# Shaping a minibinder for a WbuC cupin fold protein

The target is the cupin fold metalloprotein WbuC N-terminal domain-containing protein from Pontiella.

Target sequence: MTEKTDYPMALPPPDGPLTAIGEELLAGGKAASRKSPRGRIIQPLHKQGGDLLQRMLNTLQPGSYIRPHRHAPGRGESIVVLSGTLLYLTFTEEGAVDVVLRLKAGAPEFGVDTEGGIWHCFMALEPDTVLFEVKPGPYDAKADKEFAPWAPEEYSPESAAYLGELLDYAAKHHTCISMKWPDEP

Starting binder: GISEEEEREEFKEELVSALAQAIIFAYEELMELAESEEDPEKRKEILEEAKETIENGLKKMEKILKD

Here is the predicted structure of the unmutated complex.
Amino acid sequence: MTEKTDYPMALPPPDGPLTAIGEELLAGGKAASRKSPRGRIIQPLHKQGGDLLQRMLNTLQPGSYIRPHRHAPGRGESIVVLSGTLLYLTFTEEGAVDVVLRLKAGAPEFGVDTEGGIWHCFMALEPDTVLFEVKPGPYDAKADKEFAPWAPEEYSPESAAYLGELLDYAAKHHTCISMKWPDEP
Amino acid sequence: GISEEEEREEFKEELVSALAQAIIFAYEELMELAESEEDPEKRKEILEEAKETIENGLKKMEKILKD
């Protein structure tokens, strides 16, 4: 049994059948993400794990490390940055960084959509970064993500060094989706 | 909009800030581990790892800012 803090992984979904997504709702996630030992927290907008459409707010602080992962084929995902700035990375099968996106609320690029099967991770570049995420349900914690074997575990000493390597790469190789297709010689 | 040079500098600052926070998380974890370690030789090793985390992080920040 671990001795880790039992700070919640998620906030409860908002009550009621209709929720305005605005600054008042976002403030709760921002505050909770600052207190979280993981530096992030989700808030489902779907009321139960059995829902066929998962959508959630995901609030992140800089330095929060999400291990590179992928979703099963057919399980696409969309992310829109509602507040702040996100670095979004994809990886080759061998673990080399492939696509580097800077996604910023109110900027020309502020979201990303991806098919299942693509290795990816993302991290906040600005305090109180809030994402709106949509992905298929139902939720299954065991099948939600396949973690990349070439990347360190979350919250380990190795993760800070690895995060630094990713950020160093991003500083040199900022790219966008509209660049040349990778199949060019 | 801002110029390409301004955008590039803003991006570097964002990356350095994110890296700084990651280093702080790692350092704090190592200091908590050292505080709970009863073996003085193991505690010394953990403290040295904490020092190295800071040193390597600072070098990485300098590298990003230089680009």

Every structure and outcome here comes from computational prediction, not from a laboratory measurement.

## The first helix and the target's Leu125

What happens when the starting binder, our first reference, receives L15W and A18E? Its Leu15 rests against the target's Leu125, Ala170 and Ala171, and its Ala18 also meets Leu125. Computed binding drops sharply, and the mutant cannot be placed reliably. A bulky ring and a new charge may both suit this nonpolar patch poorly, but their effects cannot be separated.

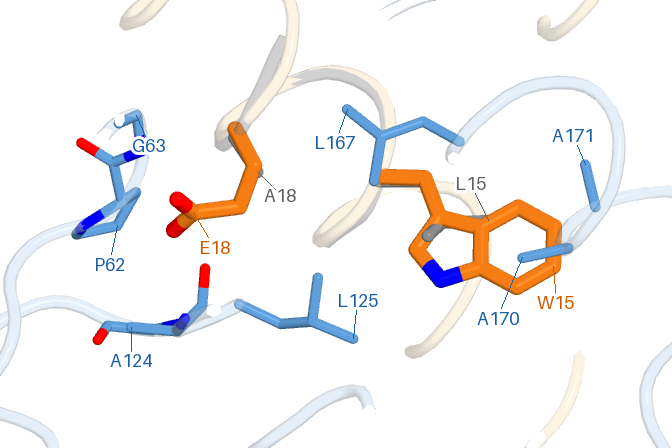
L15W and A18E overlaid on the reference pose near target Leu125, Ala170 and Ala171, with old side chains gray, new ones orange and target residues blue. Each close-up shows one of several predicted models, with close polar atoms joined by dashes; the text counts only contacts that most of the models share.

How about A18V with L33R? Ala18 touches the target's Leu125, while Leu33 has no consistent partner. The result is a predicted gain, and this mutant becomes the reference. Val18 reaches both Leu125 and Leu167 of the target, and Arg33 grazes its Pro157. Valine plausibly fills nonpolar space that alanine leaves open, though either mutation could contribute.

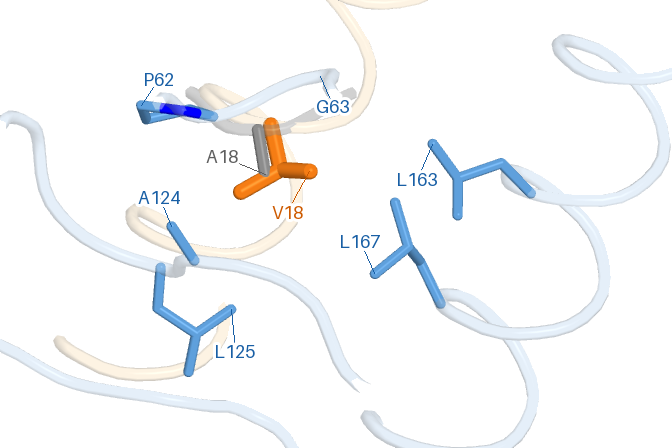
A18V beside target Leu125 and Leu167.

What follows from pairing E14Q with L15W? Glu14 forms a salt bridge with the target's Arg102 and leans on its Leu125; Leu15 now contacts target Leu167, Ala170 and Ala171. The predicted loss is large, with no dependable binding arrangement. Both tryptophan mutants fare alike, suggesting limited room at position 15.

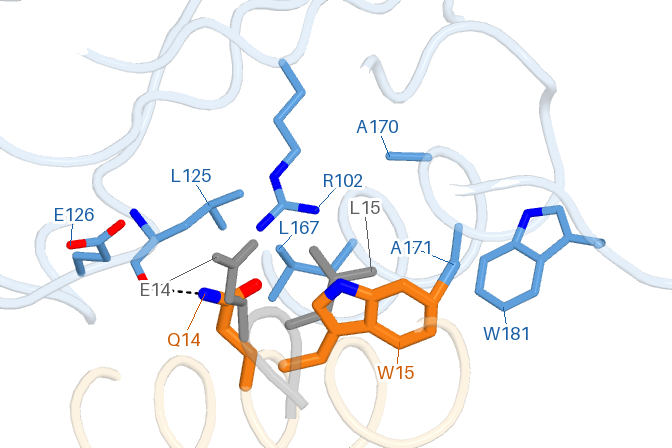
L15W and E14Q near target Arg102, Leu167 and Ala170.

And E14F with R33V? These replace the glutamate that meets target Arg102 and Leu125, and the arginine that brushes target Pro157. The mutant is predicted to bind far worse. Its placement is too uncertain to reveal contacts, so crowding by the phenylalanine is only a guess.

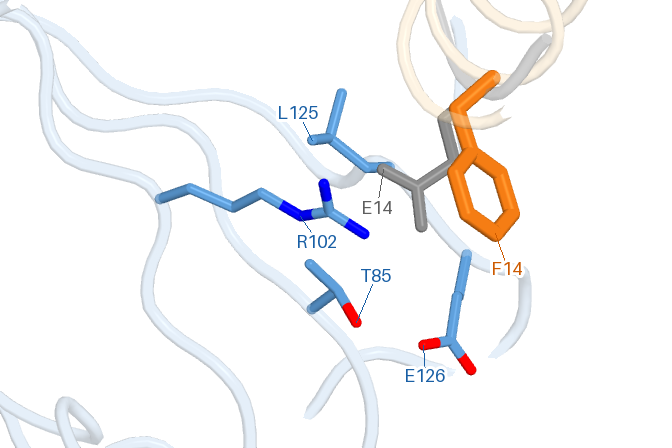
E14F near target Arg102 and Leu125.

## Around the target's Arg102 and His174

How does the binder respond to E10P and E14A, which remove two glutamates that both pair with the target's Arg102? The combination is predicted to be harmless, and the reference stays. Pro10 has no lasting contact, Ala14 skims target Leu125, and the binder's Glu49 picks up target Pro157. These salt bridges appear dispensable, perhaps because water competes for the charges.

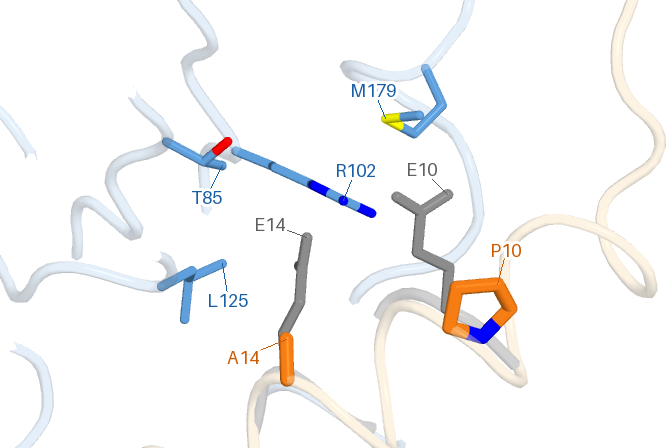
E14A and E10P near target Arg102 and Leu125.

What do two tyrosines, E7Y and L19Y, do? Glu7 has no stable partner in the reference, while Leu19 lies against target Gly164 and Leu167. Computed binding goes down. Tyr7 meets the target's Arg102, His174 and Trp181, hydrogen bonding to the histidine, and Tyr19 adds target Leu163. The binder's Lys60 loses its salt bridge to target Asp168. The larger rings may disturb the fit despite touching more residues.

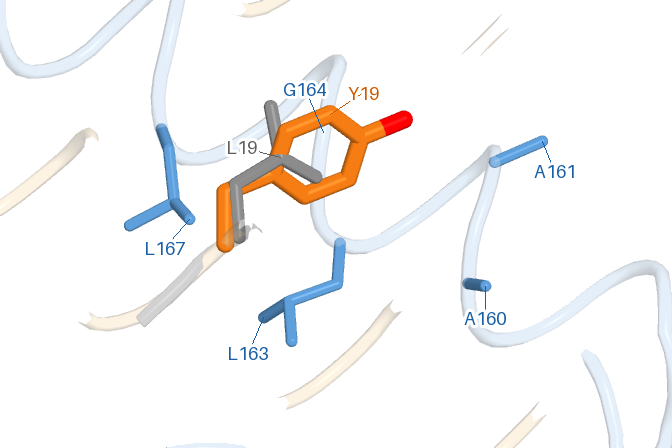
L19Y beside target Leu163, Gly164 and Leu167.

What if two side chains shrink, through F11L and E14D? Phe11 nestles among the target's Leu87, Arg102, Leu125, Ala170 and His174, sharing Arg102 and Leu125 with Glu14. A large predicted loss follows. Leu11 makes only glancing contacts, and although Asp14 still pairs with Arg102, the binder's Glu10 no longer does. Since alanine is tolerated at position 14, losing the aromatic ring is the likelier cause.

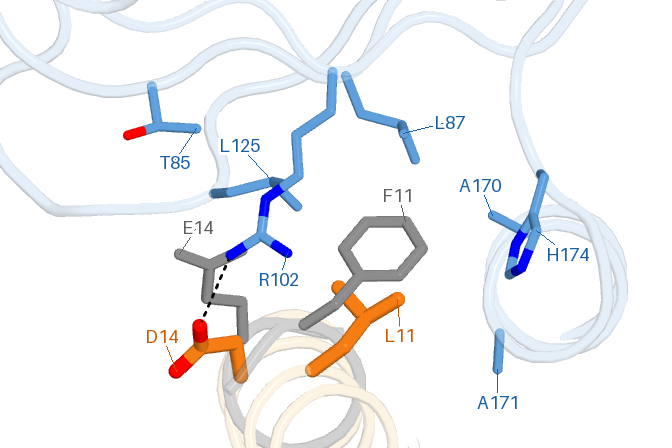
F11L and E14D among target Leu87, Arg102, Leu125 and His174.

## Along the target's Tyr155 to Lys172 stretch

Do E7Q and E29K matter, given that Glu7 has no regular contact and Glu29 only grazes the target's Tyr155? Together they are predicted to be harmful. Neither new residue finds a steady partner. The binder's Gln21 and Phe25 leave target Gly63, Phe25 meets Tyr155, and Lys60 loses its bridge to target Asp168. These scattered changes offer no clear explanation.

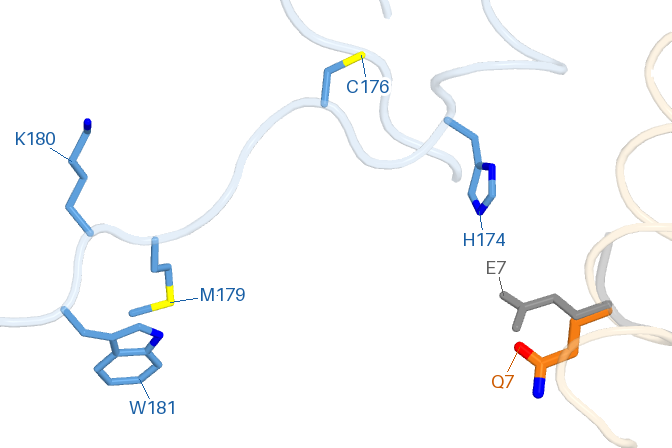
E7Q near target His174, Cys176 and Trp181.

What if E7Q comes with K63R instead? Lys63, on the binder's second helix, forms a salt bridge with target Asp168 but sits near the positive target Lys172. This mutant is predicted to bind worse. Gln7 touches target Ile177, while Arg63 loses Asp168 and remains near Lys172. The binder's Lys60 also loses its bridges to target Glu165 and Asp168, so poorer charge pairing may be responsible.

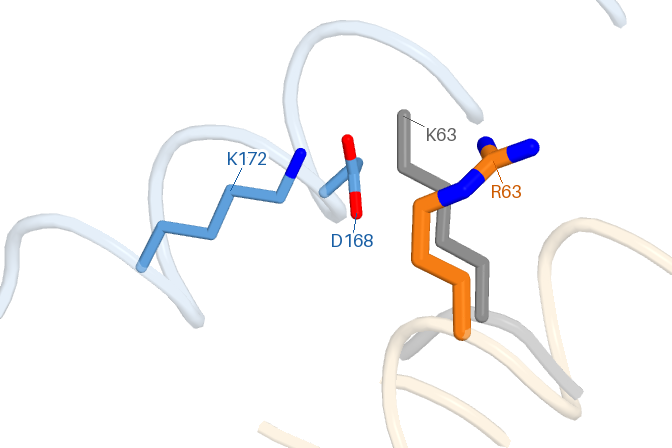
K63R with target Asp168 and Lys172.

How much difference do G1S and L15I make? Gly1 has no settled contact, and Leu15 sits against target Leu167, Ala170 and Ala171. Computed binding falls steeply. Ser1 stays unengaged and Ile15 keeps the same partners, but the binder's Lys63 and Ile64 lose their packing against target Asp168 and Leu167, respectively. Isoleucine branches closer to the backbone than leucine, which may alter how both helices sit.

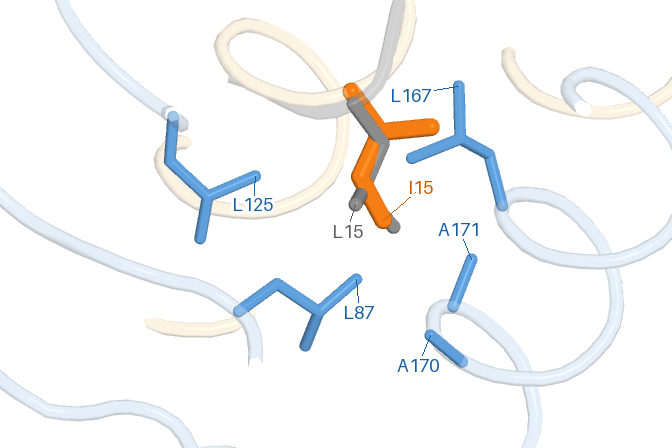
L15I against target Leu167, Ala170 and Ala171.

Where do E29I and K63T lead? Glu29 lightly touches target Tyr155, while Lys63 pairs with target Asp168 close to target Lys172. Computed binding goes up, and both mutations join the reference. Ile29 lies against the target's Tyr155, Ser156 and Pro157, and the binder's Ala22, Phe25 and Ala26 gain contacts nearby. Thr63 just reaches Asp168 and Lys172. Better nonpolar packing on the loop, less repulsion from Lys172, or both could explain the gain.

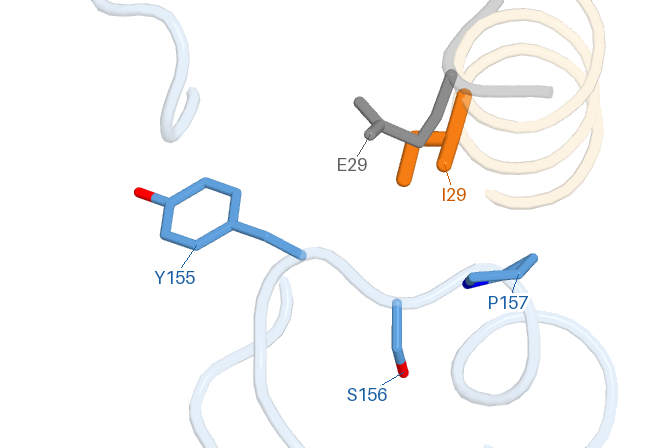
E29I beside target Tyr155, Ser156 and Pro157.

What comes of Q21N and A22D? Gln21 contacts the target's Pro62, and Ala22 its Ala160. The pair is predicted to be very harmful. Asn21 keeps Pro62, while Asp22 presses against target Ala160 and Leu163. The binder's Leu19 loses target Gly164, and Lys60 its bridge to target Asp168. A carboxylate shielded from water by nonpolar neighbours is the likelier problem.

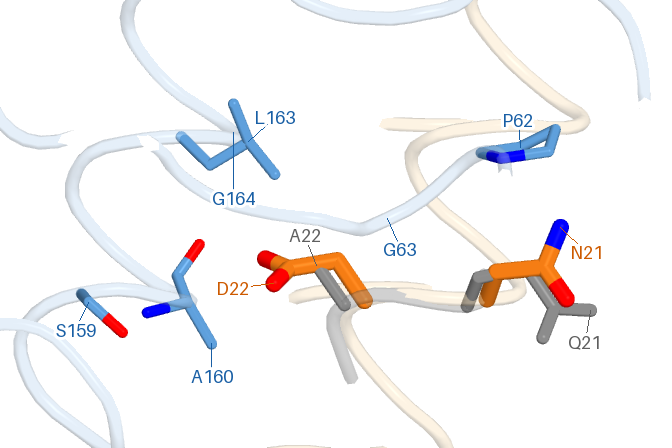
A22D and Q21N near target Pro62, Ala160 and Leu163.

## The flanks of the interface

How do E49K and D67A play out? Glu49 sits near another negative charge, the target's Glu158, and the terminal Asp67 touches target Lys172. The mutant is predicted to bind better and takes over as the reference. Lys49 forms a salt bridge with Glu158, and Ala67 settles on target Ala171. Turning repulsion into attraction is a plausible reason, though the small nonpolar contact may also help.

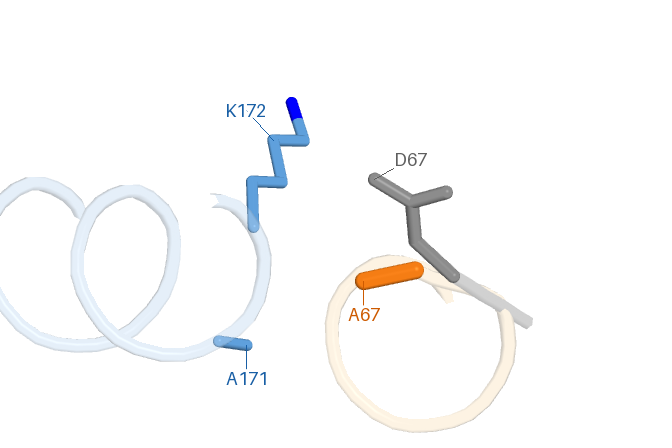
D67A beside target Ala171 and Lys172.

What is the effect of E7A with S17G? In this reference, Glu7 pairs with the target's Arg102, hydrogen bonds to its His174 and touches its Cys176; Ser17 has no consistent partner. Computed binding is essentially unchanged, so neither mutation is kept. Ala7 meets target Trp181, and the binder's Glu32 gains a salt bridge with target Lys4. Either Glu7 contributes little or the new contacts compensate.

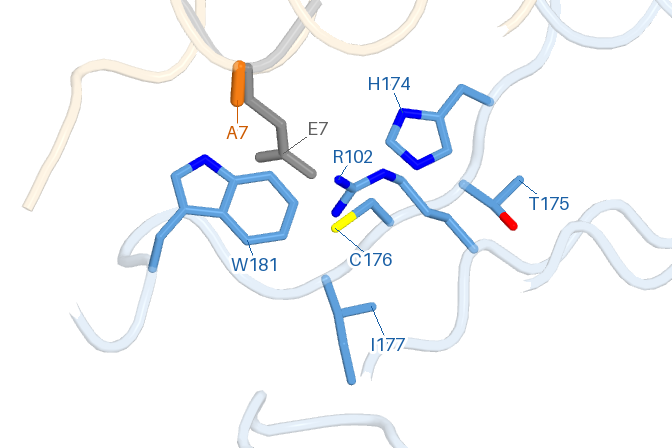
E7A near target Arg102, His174 and Trp181.

What about E14I with I64V? Glu14 meets target Arg102 and Leu125, while Ile64 rests on target Leu167 and Asp168. The outcome is a predicted loss. Ile14 retains only Leu125, Val64 hardly reaches Asp168, and the binder shifts, drawing its Phe11 off target Leu87 and its Leu15 off target Ala170. The shorter valine may weaken a supporting contact, although Ile14 could also drive the shift.

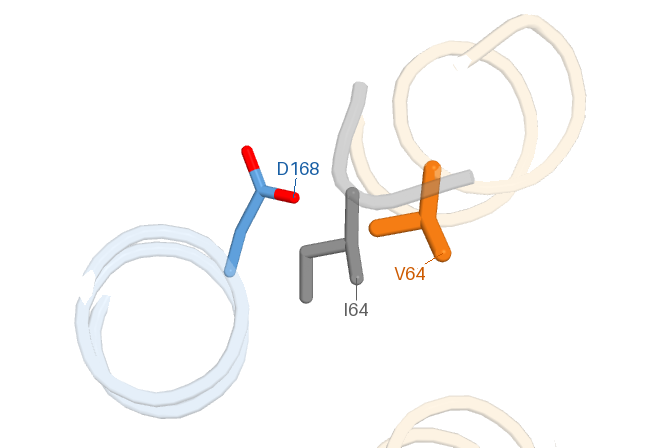
I64V near target Asp168, with the old binder overlaid on the new pose.

## The interface as a whole

The best design carries A18V, E29I, L33R, E49K, K63T and D67A. It is predicted to bind far better than the start, with a confidently modelled interface.

Final binder: GISEEEEREEFKEELVSVLAQAIIFAYEILMERAESEEDPEKRKEILEKAKETIENGLKKMETILKA

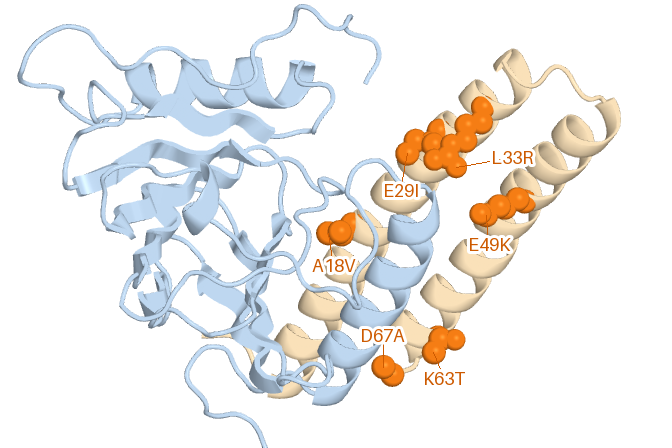
The final complex, with the target pale blue, the binder pale orange and side chains that differ from the start as orange spheres.

The predictions favor a closely fitted nonpolar face on the binder's first helix. That means an aromatic Phe11 beside target Leu87 and His174, leucine at 15 against target Leu167 and Ala170, and valine at 18 between target Leu125 and Leu167. Leucine at 19, a small alanine at 22 and isoleucine at 29 extend this face to the target's Tyr155 loop. On the second helix, they favor Ile64 for packing and lysines at 49 and 60, facing the target's acidic Glu158, Glu165 and Asp168. The salt bridges to target Arg102 appear more negotiable.

The predictions disfavor tryptophan or isoleucine at binder position 15, acids at 18 or 22, large rings at 14 or 19, and smaller side chains at 11 or 64. Because every mutant carries a pair of mutations, each preference for a single position remains an inference.